Mutations in a minibinder against a Williamsia NTF2 family protein

The surface this binder covers is largely nonpolar, made of leucines and valines from the target's strands, the side of a neighbouring helix and several proline-bearing loops. A few acidic side chains and a C-terminal arginine add charge. The target is a nuclear transport factor 2 family protein from Williamsia, and the binder is a helical miniprotein of 64 residues. All structures and outcomes here are computed predictions, not measurements.

Target sequence: MSKTTSTDSPDVIADAMRRNVLEVFNTTDDVARRELVEALYAPDADFYDAEGSVSGHDAIDAKIRTLQLDAPGLTFTVAVEPAVIDDLGRVSWALGPDGGPAVVSGMDVGHVRAGRFTALYTFLDPR

Starting binder: MTHEEKLREIGKEINEAAEKKKDEKSPEEIEKYKNLAKVAQFGKFFLPYFDLEVLEQIYEELLQ

A model of the two together, with the target as the first chain:
């Protein structure tokens, strides 16, 4: 009964996956990025990458800022549009000079509840 | 040479080529090449995942 009323639609999940790539990771203004993190991540969300994991808005915002500082002047784009199974979404992304070729690529996988990530996993494609 | 060492070398070459070409390209285009070269030379988290072949292609296009 309550499960069907609490499950987000595929479009809501896909939008979260897209906005994380296009808005959260590309917004370098500290105030604006923090607002996006609070809008798209649950207060106790977990964020996982190649260096491990962090939890909660403060740590996630700081982690994303650190990632942005490691790639100044590069832009994230969606390479393959999101796909959704149940509460799980995935999106393939690229990182490179604006308007230029991708120099890094990867994929995000996220669990979404009530329009916000409860967990987000970032995979980097190996070279 | 390691993957990272190759990236740092191609980054140096891109930076040098961009400086040599600065009177032939727009300031915006030159800045873009120099920013990419900086990431290739001094990046940390993303550097191991950089596509060397793409950087080599960028370098060759810059020389044209």
């Amino acid at each position: 009964m309550s499960k069907t009323t609490s499950t987000d639609s595929p479009d809501v999940i896909a939008d979260a996956m897209r906005r994380n790539v296009l808005e959260v990771f590309n917004t370098t203004d500290d105030v604006a990025r923090r607002e996006l993190v609070e809008a798209l991540y649950a207060p106790d969300a977990d964020f996982y990458d190649a260096e491990g994991s962090v939890s909660g808005h403060d740590a996630i915002d700081a982690k994303i800022r650190t990632l942005q500082l490691d790639a100044p002047g590069l832009t994230f784009t969606v390479a393959v549009e999101p796909a959704v199974i149940d509460d799980l979404g995935r999106v393939s992304w690229a990182l490179g000079p604006d308007g230029g070729p991708a120099v890094v690529s990867g994929m995000d996988v996220g669990h979404v509840r009530a329009g916000r990530f409860t967990a987000l996993y970032t995979f980097l494609d190996p070279r | 040479m390691t993957h990272e060492e190759k990236l740092r070398e191609i980054g140096k070459e891109i930076n040098e080529a961009a400086e040599k070409k600065k009177d032939e390209k727009s300031p915006e285009e030159i800045e873009k090449y120099k920013n990419l070269a900086k990431v290739a030379q001094f990046g940390k988290f993303f550097l191991p995942y950089f596509d060397l072949e793409v950087l080599e292609q960028i370098y060759e296009e810059l020389l044209q």

The binder's second helix lies against target Ala71, Pro72, Leu74 and Pro97, and its third against target Pro101. The loop between them puts aromatic side chains on the nonpolar surface and makes backbone hydrogen bonds to target Asp70 and Val103. Each mutant is built on the current lead and compared with it, beginning with this design.

Gly43Ser changes a binder loop residue that only grazes target Asp70. The mutant is likely a better binder than the starting design and becomes the current lead. Ser43 hydrogen bonds to Asp70, and binder Asn35 gains a hydrogen bond to the backbone of target Pro72. A small hydroxyl group probably suits a spot so close to a carboxylate.

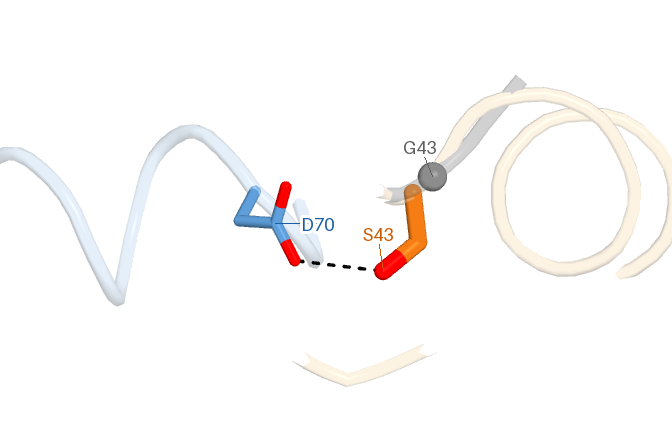
Gly43Ser beside target Asp70, with the old side chain gray, the new one orange and target residues blue. The close-ups each come from a single predicted structure, whose polar contacts are dashed; a bond that most other predictions lack is treated as absent in the text.

Binder Asp51 makes a backbone-to-backbone hydrogen bond with target Val103 and a salt bridge with target Arg127. With Asp51Met, the binder is predicted to hold the target far less firmly. No reliable complex emerges, so I can only infer that a long, nonpolar side chain is unsuited to this part of the loop.

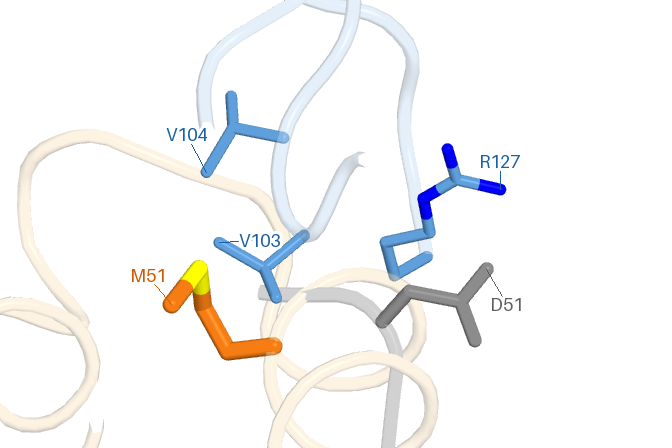
Asp51Met laid onto the lead's pose, with target Val103, Val104 and Arg127.

Val54, in the binder's third helix, rests on target Pro101. Val54Pro probably leaves binding about as tight as before, and valine stays. The proline touches both Pro101 and Val103 of the target. It may be tolerated because it sits near the start of the helix, where its missing amide hydrogen costs little.

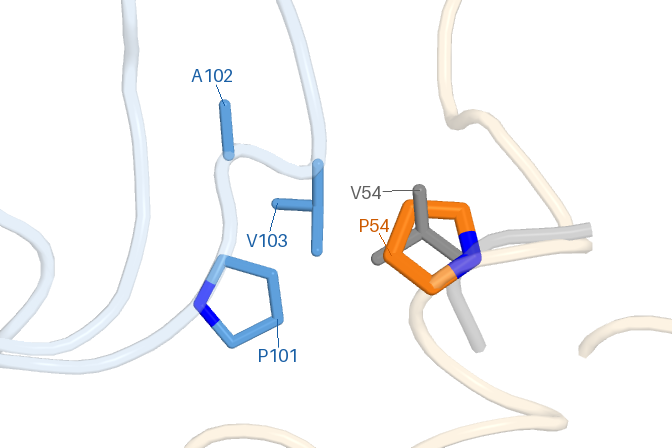
Val54Pro with target Pro101, Ala102 and Val103.

Lys44Leu alters a binder loop residue that hydrogen bonds to target Asp70 through its backbone. It is predicted to weaken binding greatly, and the mutant cannot be placed on the target with confidence. The contacts do not explain this, since leucine has the same backbone. Perhaps the loop needs a polar residue here to keep its shape.

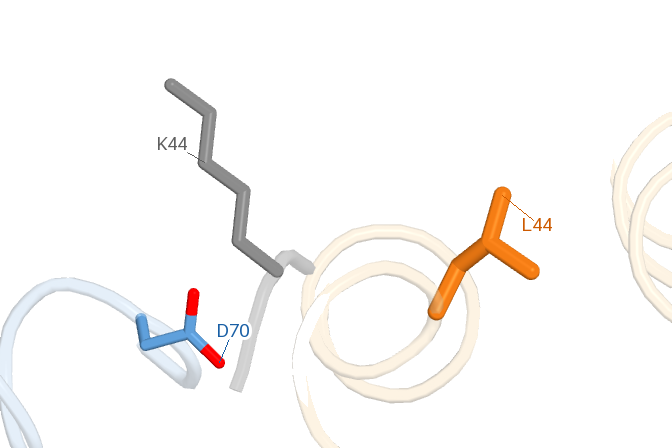
Lys44Leu laid onto the lead's pose, beside target Asp70.

Binder Tyr49 lies against target Leu124. The Tyr49Arg mutant will presumably bind much more weakly than the current lead. There is no trustworthy arrangement to inspect, but a flexible, charged side chain is plausibly a poor substitute for an aromatic ring covering a leucine.

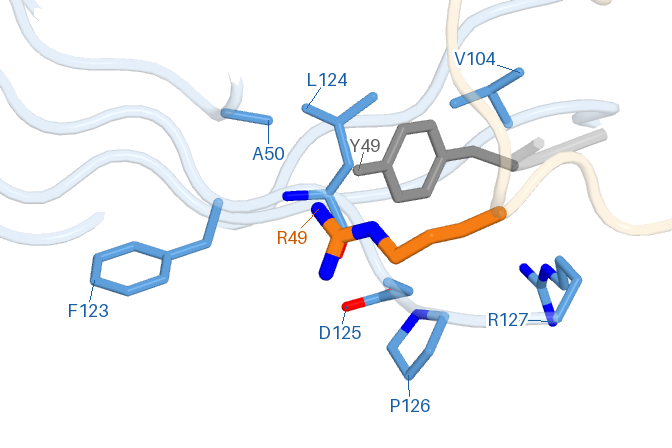
Tyr49Arg laid onto the lead's pose, with target Ala50, Val104 and Phe123 through Arg127.

Phe50Leu changes the next binder residue, whose ring sits on target Val103 and Val104. This is likely a better binder, and it becomes the current lead. Leu50 keeps both valine contacts, binder Asp51 and Leu55 now pack against Val103, and binder Val39 against target Leu74, although the Asn35 hydrogen bond goes. The smaller side chain may let its neighbours settle closer to the target.

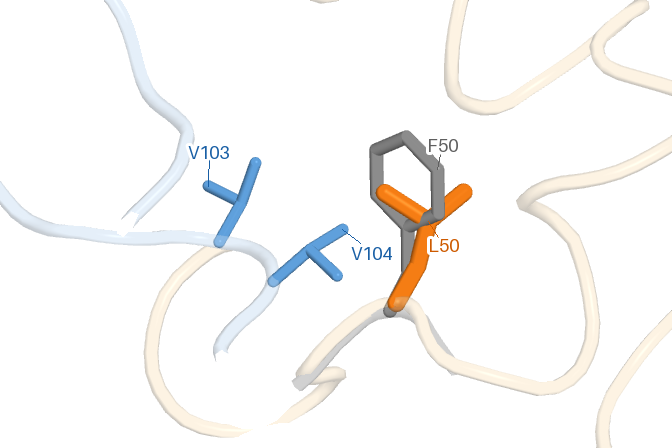
Phe50Leu with target Val103 and Val104.

Phe42, at the end of the binder's second helix, hardly reaches target Asp70. With Phe42Trp, the binder is expected to hold the target about as firmly, so the lead is unchanged. Tryptophan makes the same marginal contact, which suggests the larger ring has nothing more to cover.

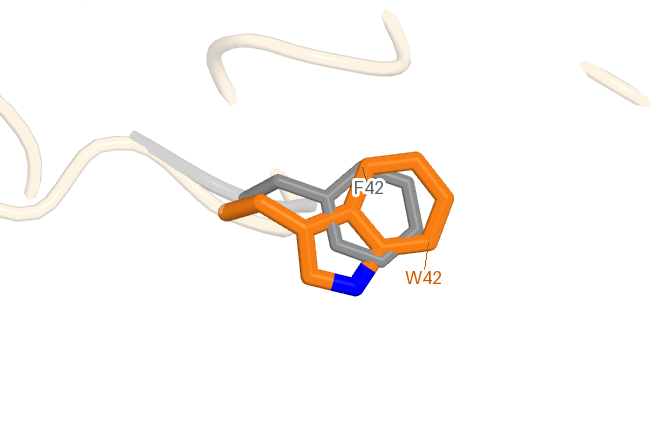
Phe42Trp, with no target residue near enough to draw.

Leu50Asn returns to the binder position over target Val103 and Val104. It probably leaves the binder attached far less tightly, and no dependable binding mode is found. Asparagine is close to leucine in size, so the likely problem is polarity: valine side chains offer an amide no hydrogen bonding partner.

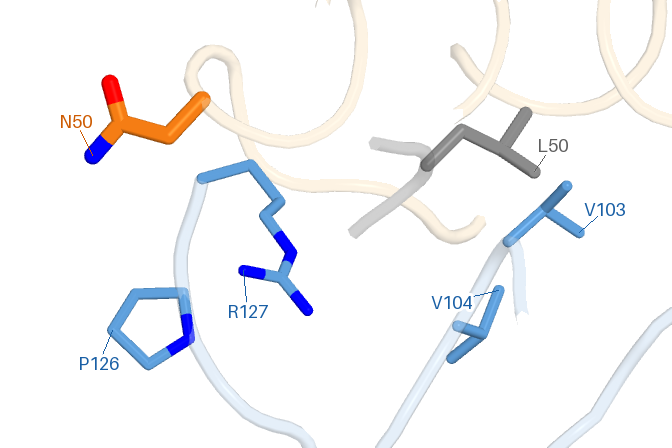
Leu50Asn laid onto the lead's pose, with target Val103, Val104, Pro126 and Arg127.

Binder Phe45 lies against target Asp49, Glu51, Leu67 and Leu124, with its backbone bonded to Asp70. Phe45Arg is predicted to weaken binding. The arginine forms salt bridges with Asp49 and Glu51 but leaves Leu124. The backbone bonds from binder residues 44 and 45 to Asp70 disappear, Ser43 switches to that residue's backbone, and binder Leu36 loses target Pro97. The new charge pairs apparently cannot repay the disturbed packing and hydrogen bonds.

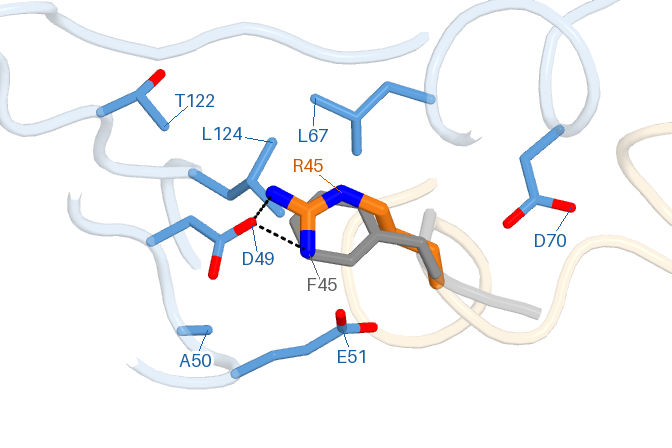
Phe45Arg with target Asp49, Glu51, Leu67, Asp70 and Leu124.

Leu50Tyr puts a ring back where the binder meets target Val103 and Val104. This mutant will presumably bind far more weakly than the current lead. The binder shifts, Tyr50 lies instead on target Gly106, Met107, Phe123 and Asp125, and binder Leu55 loses Val103. Since phenylalanine did fit over the valines, the hydroxyl's extra length and polarity are the likely cause.

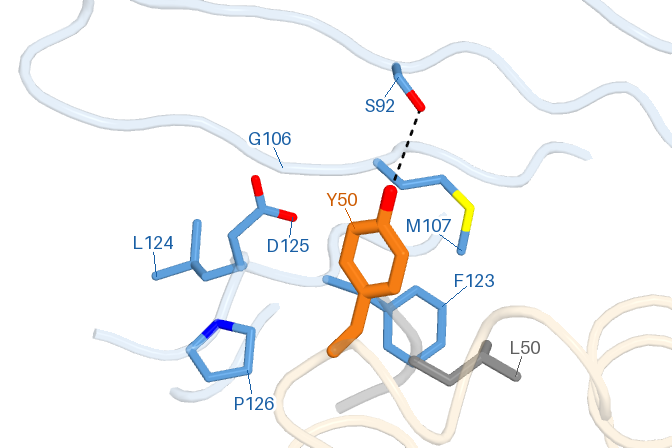
Leu50Tyr with the old binder laid onto the new pose, near target Gly106, Met107, Phe123 and Asp125.

Ile58Tyr changes a residue in the binder's third helix that touches only target Pro101. The result is likely a better binder and is carried forward as the current lead. Tyr58 spreads across target Pro97, Gly100, Pro101 and Val103 and hydrogen bonds to the Pro101 backbone. Binder Lys38 gains target Pro72, while binder Lys32 loses its bond to the target Asp98 backbone and Leu36 loses Val103. Aromatic rings stack well on prolines, and the broader contact probably outweighs those losses.

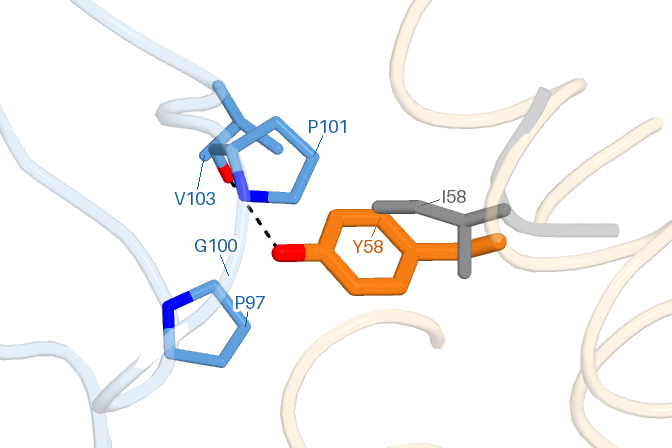
Ile58Tyr with target Pro97, Gly100, Pro101 and Val103.

Binder Ser43 hydrogen bonds to target Asp70. With Ser43Thr, the modelled hold on the target is about as firm, and serine stays. Threonine keeps the bond and adds one to the Asp70 backbone. Binder Asn35, Pro48 and Tyr49 gain contacts with target Gly73, Arg127 and Asp125 respectively, while Tyr58 loses Val103. Either small hydroxyl residue seems to serve.

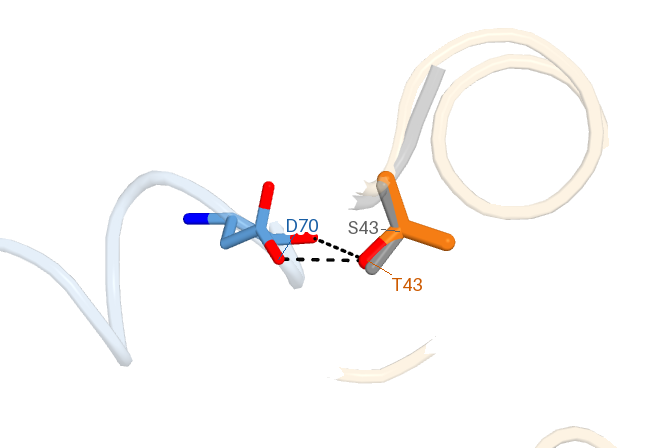
Ser43Thr beside target Asp70.

Lys38, in the binder's second helix, leans on target Pro72. Lys38Trp probably leaves binding about as tight, and is not kept. The indole touches Asp70 as well as Pro72, but binder Val39 loses target Leu74, so one contact may simply be traded for another.

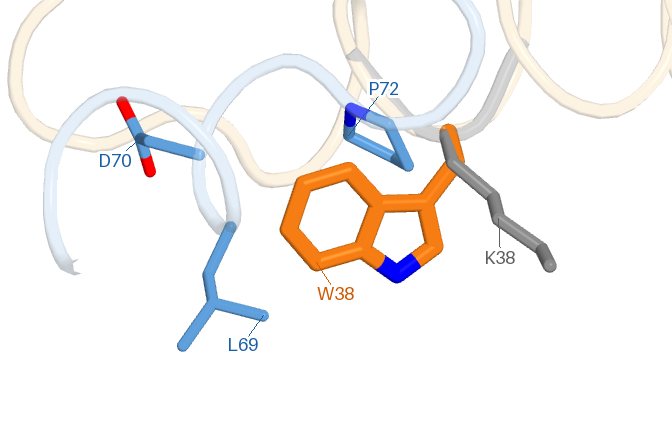
Lys38Trp with target Leu69, Asp70 and Pro72.

Phe45Tyr adds a hydroxyl to the binder ring lying among target Asp49, Ala50, Glu51, Leu67 and Leu124. Predicted binding is essentially unchanged, and phenylalanine remains. Tyrosine keeps most of the packing and hydrogen bonds to Asp49, while binder Phe46 loses its backbone bond to target Asp70. Taken with the arginine mutant, this suggests the ring matters more than pairing with the nearby acids.

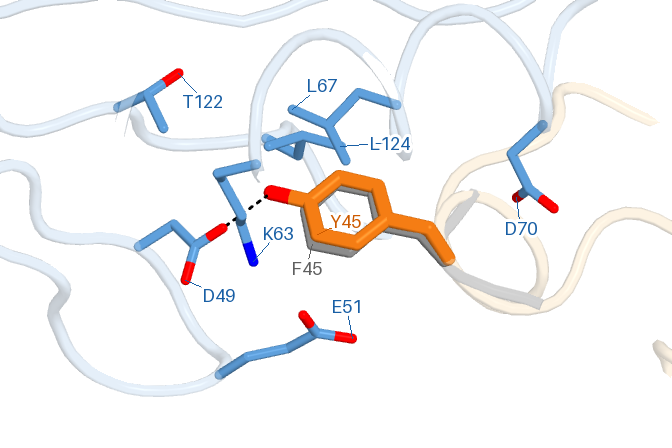
Phe45Tyr with target Asp49, Glu51, Leu67, Asp70 and Leu124.

Leu55, in the binder's third helix, contacts target Val103. The Leu55Arg mutant is expected to bind much more weakly than the current lead. Its position on the target is too uncertain to read contacts from, but a charge probably disrupts the nonpolar cluster that the binder forms around that valine.

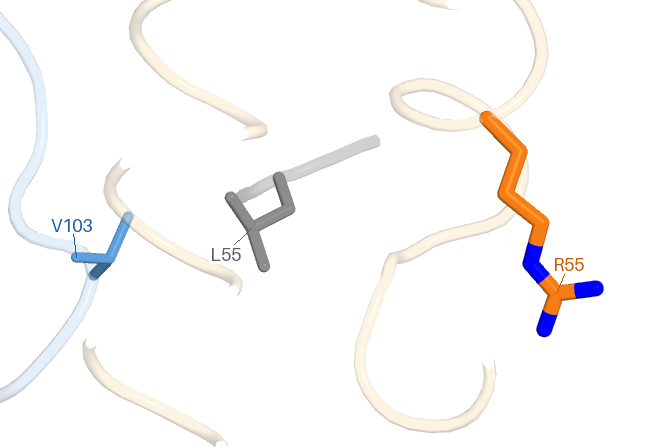
Leu55Arg laid onto the lead's pose, beside target Val103.

Ser43Tyr replaces the binder serine bonded to target Asp70. This is likely a far poorer binder than the current lead. Tyr43 finds no stable contact and the binder moves, with Lys38 and Val39 losing target Pro72 and Val39 also losing Ala71. The bulky ring presumably carries its hydroxyl well past the place where serine or threonine meets Asp70.

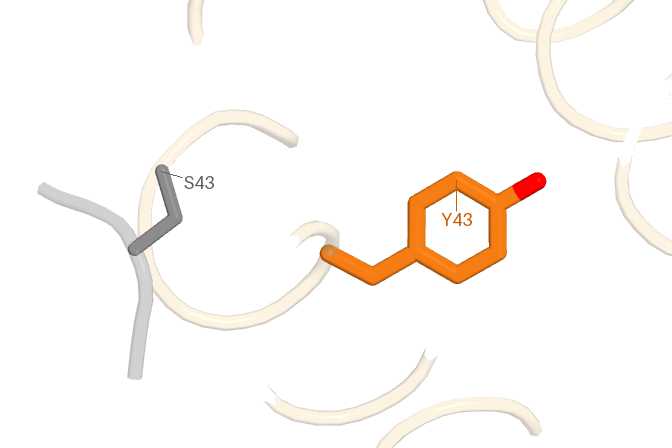
Ser43Tyr with the old binder laid onto the new pose and no target residue near enough to draw.

Binder Lys44 meets target Asp70 through a backbone hydrogen bond. With Lys44Thr, the binder is predicted to hold on about as firmly, and lysine stays. Threonine keeps that bond and adds another to Asp70, while binder Tyr58 loses target Val103. Two quite different polar residues work here where leucine does not, so polarity may count for more than charge.

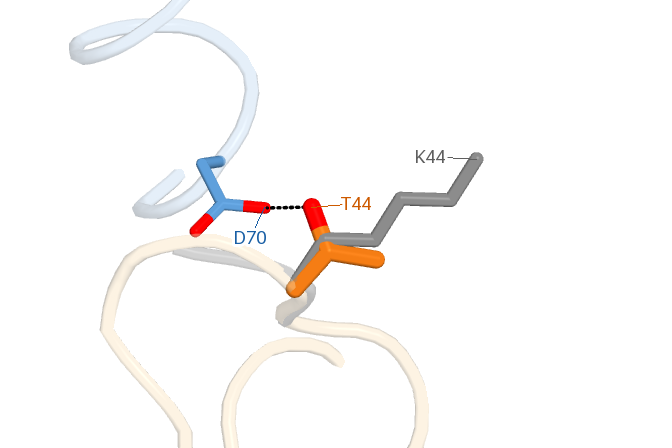
Lys44Thr beside target Asp70.

Asp51Asn removes the charge from the binder residue that pairs with target Arg127 and bonds to the Val103 backbone. It probably leaves binding about as tight, and aspartate is retained. Asn51 keeps its Val103 contacts but gives up Arg127, which binder His3 now engages, and Tyr58 loses Val103. The salt bridge thus looks replaceable, and methionine's trouble more likely comes from its length or nonpolar character.

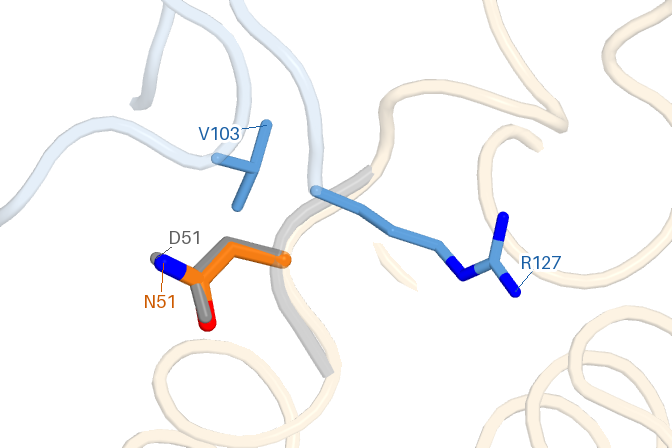
Asp51Asn with target Val103 and Arg127.

Binder Tyr58 covers target Pro97, Gly100, Pro101 and Val103 and bonds to the Pro101 backbone. Tyr58Asn is predicted to weaken binding severely. Asparagine only touches Pro101, and elsewhere binder Phe46 loses its backbone bond to target Asp70 and binder Asp51 loses Arg127. A short polar side chain seems unable to supply the broad surface that this target loop accepts.

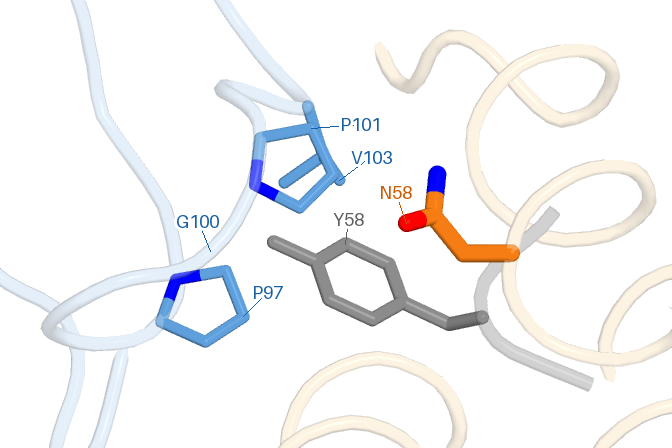
Tyr58Asn with target Pro97, Gly100, Pro101 and Val103.

The best design of the series is Gly43Ser + Phe50Leu + Ile58Tyr. It is predicted to bind far better than the starting design, and its interface is modelled with confidence.

Final binder: MTHEEKLREIGKEINEAAEKKKDEKSPEEIEKYKNLAKVAQFSKFFLPYLDLEVLEQYYEELLQ

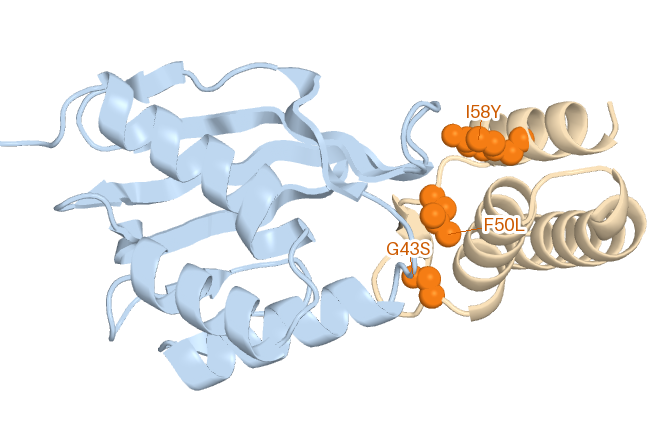
The whole final complex, with the target pale blue, the binder pale orange and side chains that differ from the start as orange spheres.

The predictions favor a binder whose central loop surrounds target Asp70 with hydrogen bonds, from a serine or threonine at position 43 and the backbone of residues 44 to 46. They prefer a polar residue at binder position 44, aromatic rings at 45 and 49 against target Leu124, and a short polar residue, aspartate or asparagine, at 51. Binder Phe46 and Val39 also pack against several target residues, though neither is varied here. Around target Val103 the favored binder residues are leucines at 50 and 55, with tyrosine at 58 covering the target loop from Pro97 to Pro101.

The changes to avoid, by these predictions, are a bulky ring at binder position 43, leucine at 44, methionine at 51, arginine at 45, 49 or 55, asparagine at 50 or 58, and tyrosine at 50. Positions 38, 42 and 54 each tolerate the one substitution tried, without gain. Overall, the modelled interface depends more on well-fitted nonpolar packing and the hydrogen bonds to target Asp70 than on salt bridges.